# Tuning a nanobody against the S23 ribosomal protein

The target is the S23 ribosomal protein from Veillonellaceae: MNYRRMIVWQKAMQLIDMTYDVVWRLPSEELYALSSQMRRAVVSIASNIAEGTGRGTDKDLRHFMTIARGSATELETQFLICLRLHYMTAEEIRPCMLLLDEIRRMLTILSIRGKA

The starting nanobody, numbered sequentially along its chain: QVQLQESGGGLVQAGGSLRLSCAASGGTISSYSMGWFRQAPGKEREFVAASSRWTGLGHYADSVRGRFTISRDNAKNTVYLEMNSLKPEDTAVYYCAATTATSRDLLYPENYAFWGQGTQVTVSS

Backbone model:
Amino acid sequence: MNYRRMIVWQKAMQLIDMTYDVVWRLPSEELYALSSQMRRAVVSIASNIAEGTGRGTDKDLRHFMTIARGSATELETQFLICLRLHYMTAEEIRPCMLLLDEIRRMLTILSIRGKA
Amino acid sequence: QVQLQESGGGLVQAGGSLRLSCAASGGTISSYSMGWFRQAPGKEREFVAASSRWTGLGHYADSVRGRFTISRDNAKNTVYLEMNSLKPEDTAVYYCAATTATSRDLLYPENYAFWGQGTQVTVSS
């Protein structure tokens, strides 16, 4: 399976662009804290999607989609932290939250693919 | 191909305000990150502000933060730069630009594919 043709991977790559944009707005005291954690979480989403397809079995696909979904939940929390700490407004994070929700729904479907 | 046309430049006293407009045609601004750059005589073109493609977030050079605001009007397919508390150092030709890039790539003129012709802003003491 060519992961680069998967819609969920393409959207995860778009979310990387968007997350790095948000991180750029964060105060410098977060550089090695929240900013670093958000970058790691969003990169992990795309990376685990790719790894799941590289292993060649449905069981491995499900395993890595579950890991990617965990990273998506982590990133969702981190966006909500940005809102809670008043780094971003609800309107400002809405595009990220909408795309992330779409990605999570796709990952949920892929995490149960082929179960008997 | 998107085409960009700046307007709203002129002569203003220090402490004054101007609003620059960048009207787009041949494409929709919602498909692009939009930037404002400026160039004073004898200097390199420098980043002023950008509005990111996916998020719409505004980003600003330190020299203008708090004084300038970038915004979009999708219905008019137009990007604005509101410039307040203007200083003589703000005197330059201001350029609107468009790119599909995001994040820190927006700081660099070489990452922008489409440019307007520029509008002169002159701030007198």

All structures and outcomes here are model predictions, untested by experiment.

## Step 1: S103→R/R104→N

In the nanobody's CDR3, S103 grazes target residues D17, Y20, D21 and W24, while R104 rests against W24. Replacing both is predicted to weaken binding.

R103 lies against Y20 and W24 and hydrogen-bonds to Y20's backbone, but N104 finds no stable partner, and the nanobody's W54 leaves target Q14. The losses may outweigh the gains, so the starting sequence remains the working design.

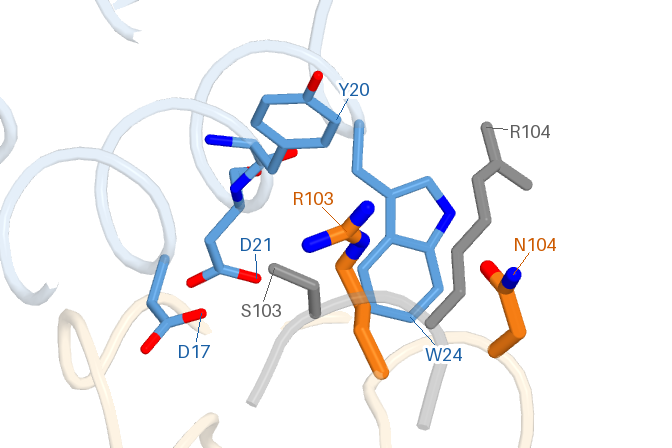
S103→R/R104→N near target D17, Y20, D21 and W24, with old side chains gray, new ones orange and target residues blue. Dashes in these pictures mark polar contacts in a single prediction; the text follows the consensus of the predictions, so the two can differ.

## Step 2: W54→R

CDR2's W54 packs against the target's Q14 and M18. With arginine here, predicted affinity is far lower.

The model cannot place this variant confidently. A flexible, charged side chain is probably a poor substitute for a flat ring against methionine. W54 stays.

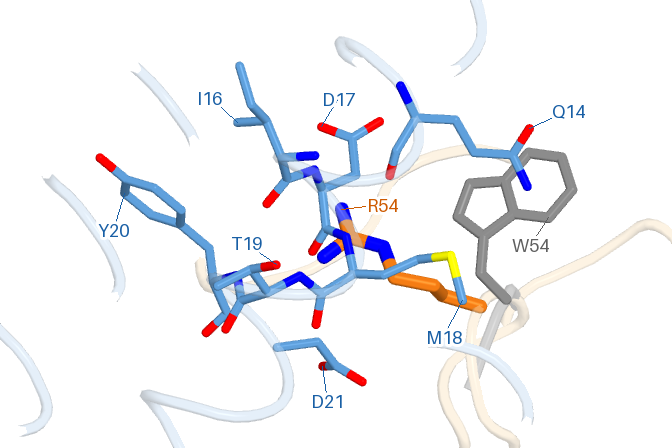
W54→R overlaid on the earlier pose, near target Q14, D17, M18 and D21.

## Step 3: G58→L/L107→I

G58 in CDR2 brushes target R25, and L107 in CDR3 leans on target W24. The pair underperforms in silico and is dropped.

L58 still only brushes R25, I107 keeps W24, and the nanobody's T102 settles against target D17. These contacts do not explain the decline.

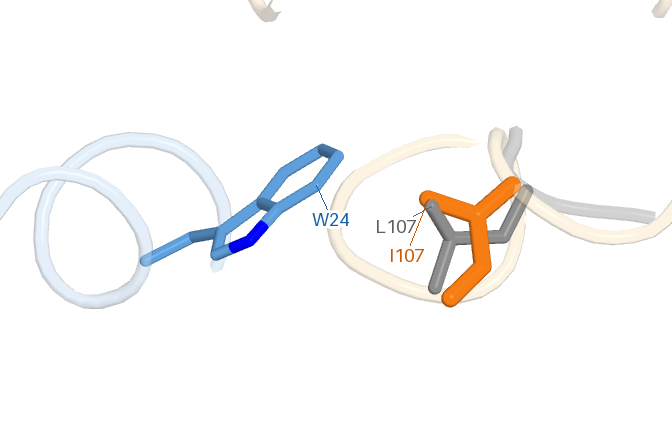
L107→I beside target W24.

## Step 4: L57→D

L57 in CDR2 nestles among the target's D21, V22, R25, M88 and E92. Aspartate makes the nanobody much less likely to bind, by the model.

No reliable pose emerges. Although R25 offers a positive charge, aspartate would likely be repelled by D21 and E92 and offer little to the nonpolar V22 and M88. Leucine is retained.

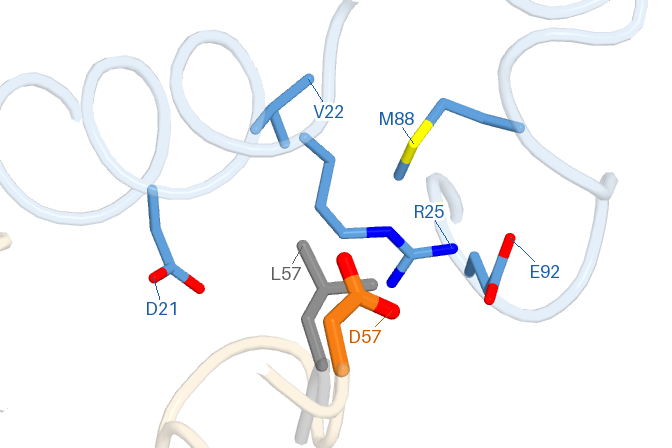
L57→D overlaid on the earlier pose, among target D21, V22, R25, M88 and E92.

## Step 5: L57→I/T102→D

Here L57, in that same patch, becomes its isomer, while CDR3's T102, which skims target D17, becomes acidic. Predicted affinity falls, and neither substitution is kept.

I57 holds R25, M88 and E92 but loses D21 and V22, and D102 has no lasting contact. The nanobody's R104 trades W24 for D17 and D21, hydrogen-bonding to D17's backbone, and W54 loses Q14. Isoleucine's different branching or repulsion between D102 and D17 could be responsible.

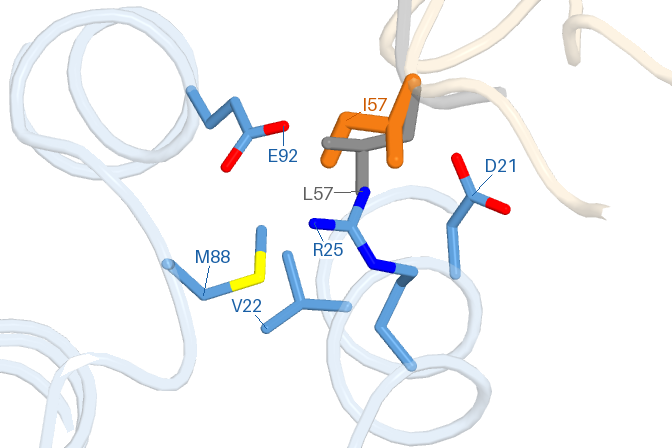
L57→I with target D21, V22, R25, M88 and E92.

## Step 6: H59→Y

CDR2's H59 hydrogen-bonds to target D21 and sits against W24 and R25. Tyrosine is predicted to weaken binding.

Y59 preserves the packing on W24 and R25, but its hydrogen bond goes to D21's backbone. The shorter histidine, which stays, may be better placed to pair with this aspartate.

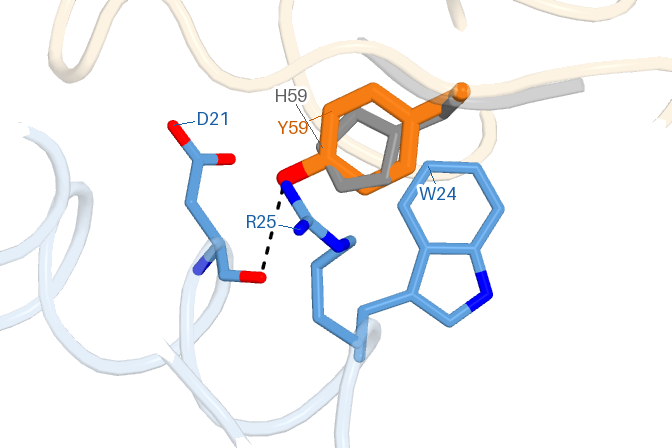
H59→Y beside target D21, W24 and R25.

## Step 7: L57→A

Alanine trims back the leucine that spans target D21, V22, R25, M88 and E92. The variant underperforms badly in silico and is discarded.

Its pose is uncertain. Since alanine adds no charge, the result suggests that leucine's nonpolar bulk matters in itself.

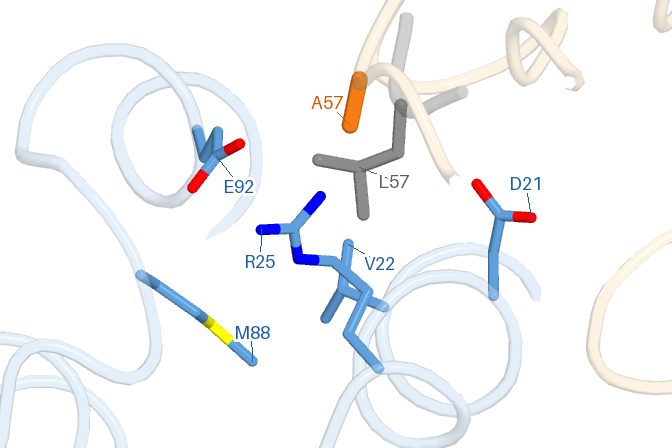
L57→A among target D21, V22, R25, M88 and E92.

## Step 8: T102→V/S103→Y

Both CDR3 residues make only glancing contact, T102 with target D17 and S103 with D17, Y20, D21 and W24. Together the substitutions are predicted to strengthen binding, and this becomes the working design.

V102 now packs against D17, and Y103 against Y20 and W24. Valine swaps a hydroxyl for a methyl, while tyrosine brings a ring to an aromatic surface. Both plausibly tighten the fit, though their contributions cannot be separated.

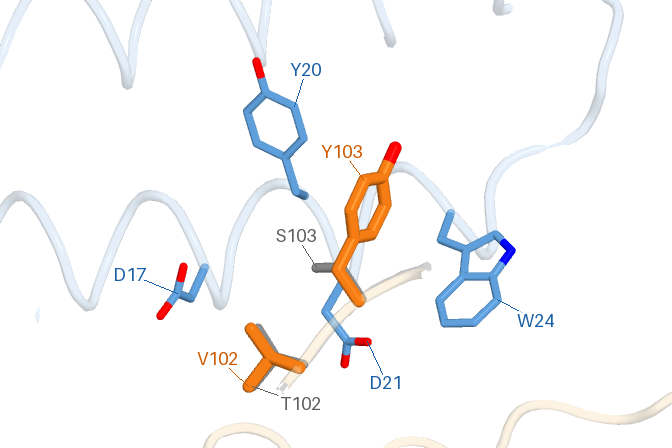
T102→V/S103→Y with target D17, Y20, D21 and W24.

## Step 9: Y103→K

The new Y103 lies against target Y20 and W24. Predicted affinity drops sharply with lysine, so tyrosine stays.

K103 turns to target D17, packing against it and forming a salt bridge. Meanwhile, the nanobody's V102 loses D17 and W54 loses Q14. A salt bridge apparently cannot repay the lost packing.

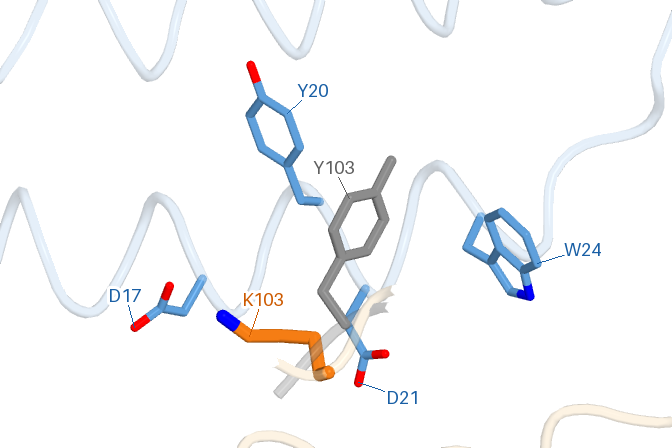
Y103→K with target D17, Y20, D21 and W24.

## Step 10: L57→E/V102→I

L57 fills the target patch around V22 and M88, and V102 rests on target D17. By the model, the double variant is far less likely to bind, and it is set aside.

There is no dependable pose. Glutamate probably shares aspartate's difficulties at position 57, but the effect of I102 is unknown.

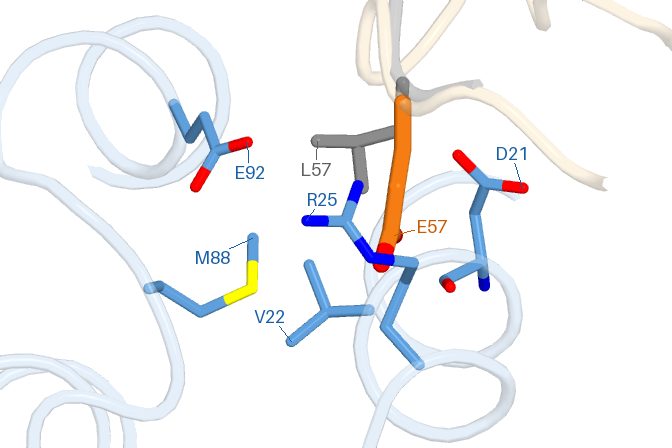
L57→E overlaid on the earlier pose, among target D21, V22, R25, M88 and E92.

## Step 11: V102→Y/Y103→M

These substitutions replace the CDR3 residues covering target D17, Y20 and W24. They are predicted to weaken binding greatly and are not carried forward.

Neither newcomer holds a steady contact. In CDR2, H59 gains a hydrogen bond to target R25, but W54 loses Q14 and L57 loses D21 and V22. Disturbing CDR3 seems to loosen the neighboring loop's grip too.

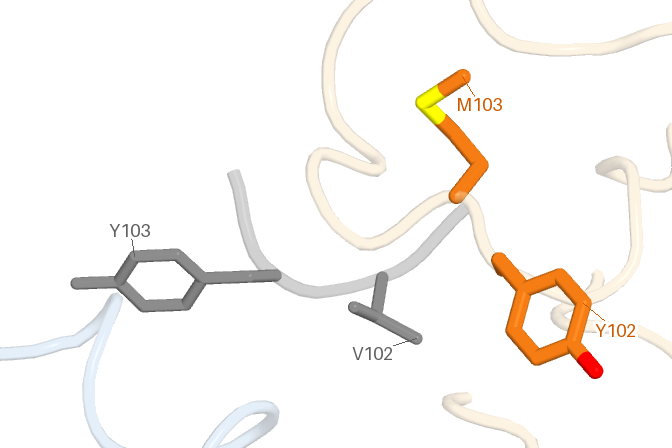
V102→Y/Y103→M with the old binder overlaid on the new pose and no target residue close enough to draw.

## Step 12: R104→H/L107→V

CDR3's R104 and L107 both press on target W24. With histidine and valine, computed affinity is much lower, and the working design stands.

The model finds no convincing pose. Both replacements are shorter and may fall short of the tryptophan, though either could be the cause.

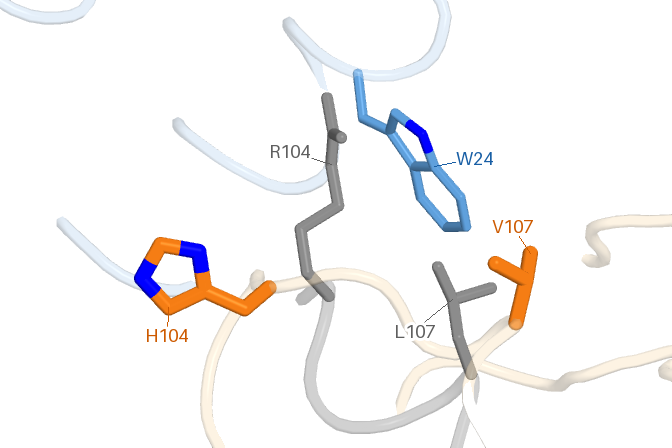
R104→H/L107→V beside target W24.

## Step 13: T55→F

T55 in CDR2 touches target M18 and D21 and hydrogen-bonds to D21. Phenylalanine performs far worse in silico.

The variant cannot be placed with confidence. Its ring lacks threonine's hydroxyl and may be too large for the space, so T55 remains.

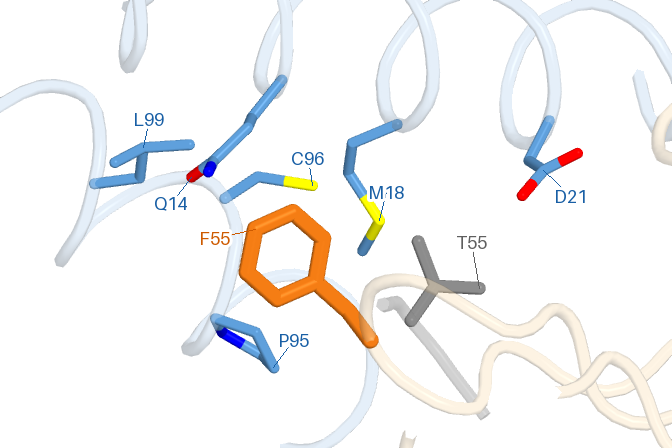
T55→F near target Q14, M18, D21, P95, C96 and L99.

## Step 14: R104→Y

This time R104, the nanobody's arginine against target W24, changes alone. The model rates tyrosine far less likely to bind.

The pose is again unreliable. Arginine, which is kept, may suit the tryptophan through its long reach and positive charge, features that asparagine, histidine and tyrosine do not combine.

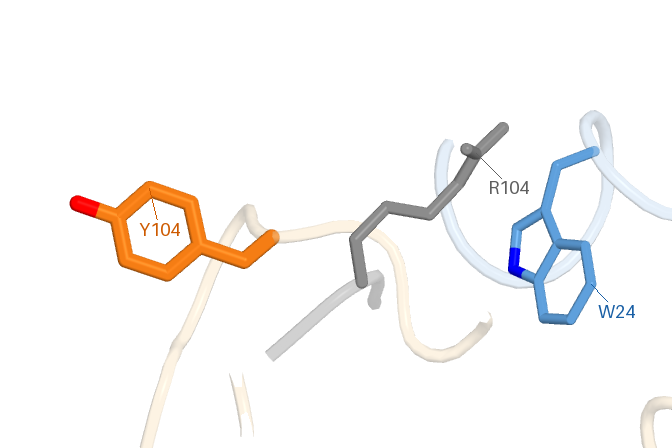
R104→Y beside target W24.

## Step 15: L106→I

In the working design, CDR3's L106 only grazes target W24. Isoleucine raises predicted affinity and joins the working design.

I106 packs against W24, although the nanobody's H59 loses some contact with target D21 while keeping its hydrogen bond. Branching nearer the backbone may bring the nonpolar side chain closer to the ring.

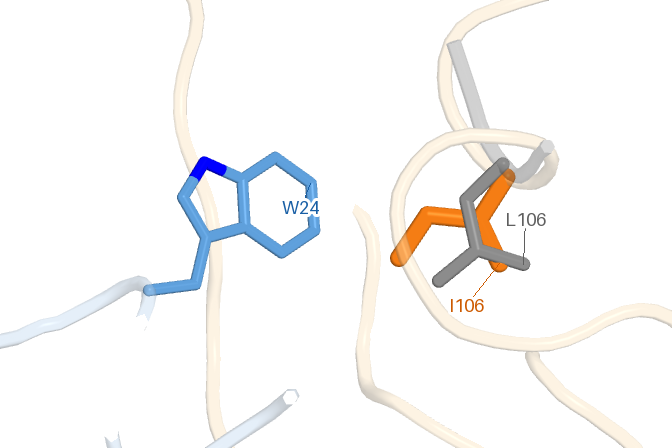
L106→I beside target W24.

## Step 16: S52→N

CDR2's S52 hydrogen-bonds to target D21. With asparagine, the nanobody is less likely to bind, by the model, so serine stays.

N52 keeps the bond and also packs against D21, as H59 now does again. The added contacts leave the decline unexplained, though crowding is possible.

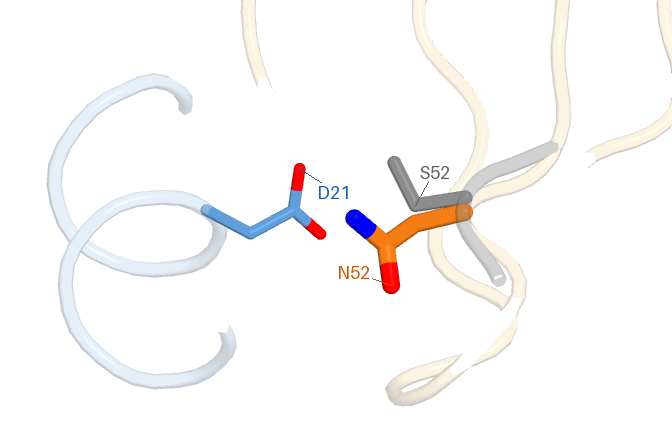
S52→N beside target D21.

## Step 17: W54→Y

The nanobody's W54, against target Q14 and M18, is exchanged for a smaller aromatic. Predicted affinity is about the same, and tryptophan is retained.

Y54 keeps both contacts and adds target D17. Given arginine's result, an aromatic ring seems to matter more than which ring it is.

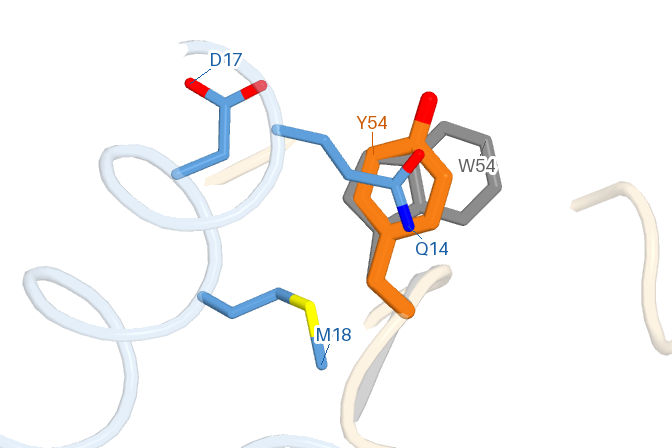
W54→Y with target Q14, D17 and M18.

## What this target wants

The best design carries T102→V/S103→Y/L106→I and far outperforms the starting nanobody in silico, with a confidently modelled interface.

Its sequence is: QVQLQESGGGLVQAGGSLRLSCAASGGTISSYSMGWFRQAPGKEREFVAASSRWTGLGHYADSVRGRFTISRDNAKNTVYLEMNSLKPEDTAVYYCAATTAVYRDILYPENYAFWGQGTQVTVSS

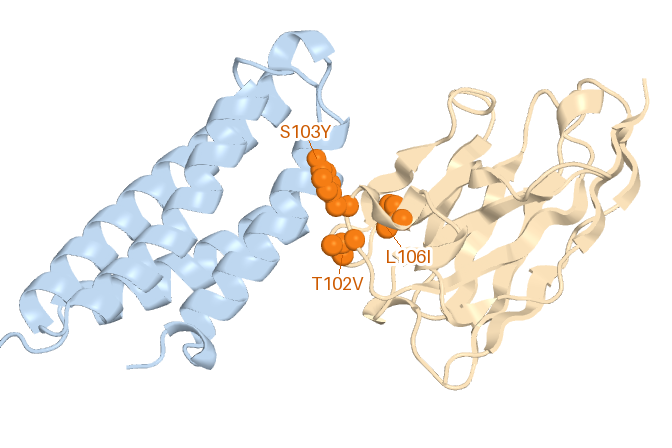
The final complex, with the target pale blue, the nanobody pale orange and the changed side chains as orange spheres.

On this largely helical site, the predictions favor snug packing around a hydrogen-bonded aspartate, the target's D21. CDR2 serves it with the compact polar side chains S52, T55 and H59, and larger replacements fare worse at each. Nanobody position 54 calls for an aromatic ring against target Q14 and M18, and position 57 for leucine in the patch around V22, R25 and M88.

In CDR3, the model favors valine at 102 against target D17, paired with tyrosine at 103 against Y20 and W24. The nanobody's R104, I106 and L107 complete the cover over W24.

The predictions argue against acidic or tiny residues at nanobody position 57, bulk at 55, positive charge at 54 or 103, and giving up R104. Even near the target's acidic residues, a new salt bridge appears to be a poor trade for well-fitted packing.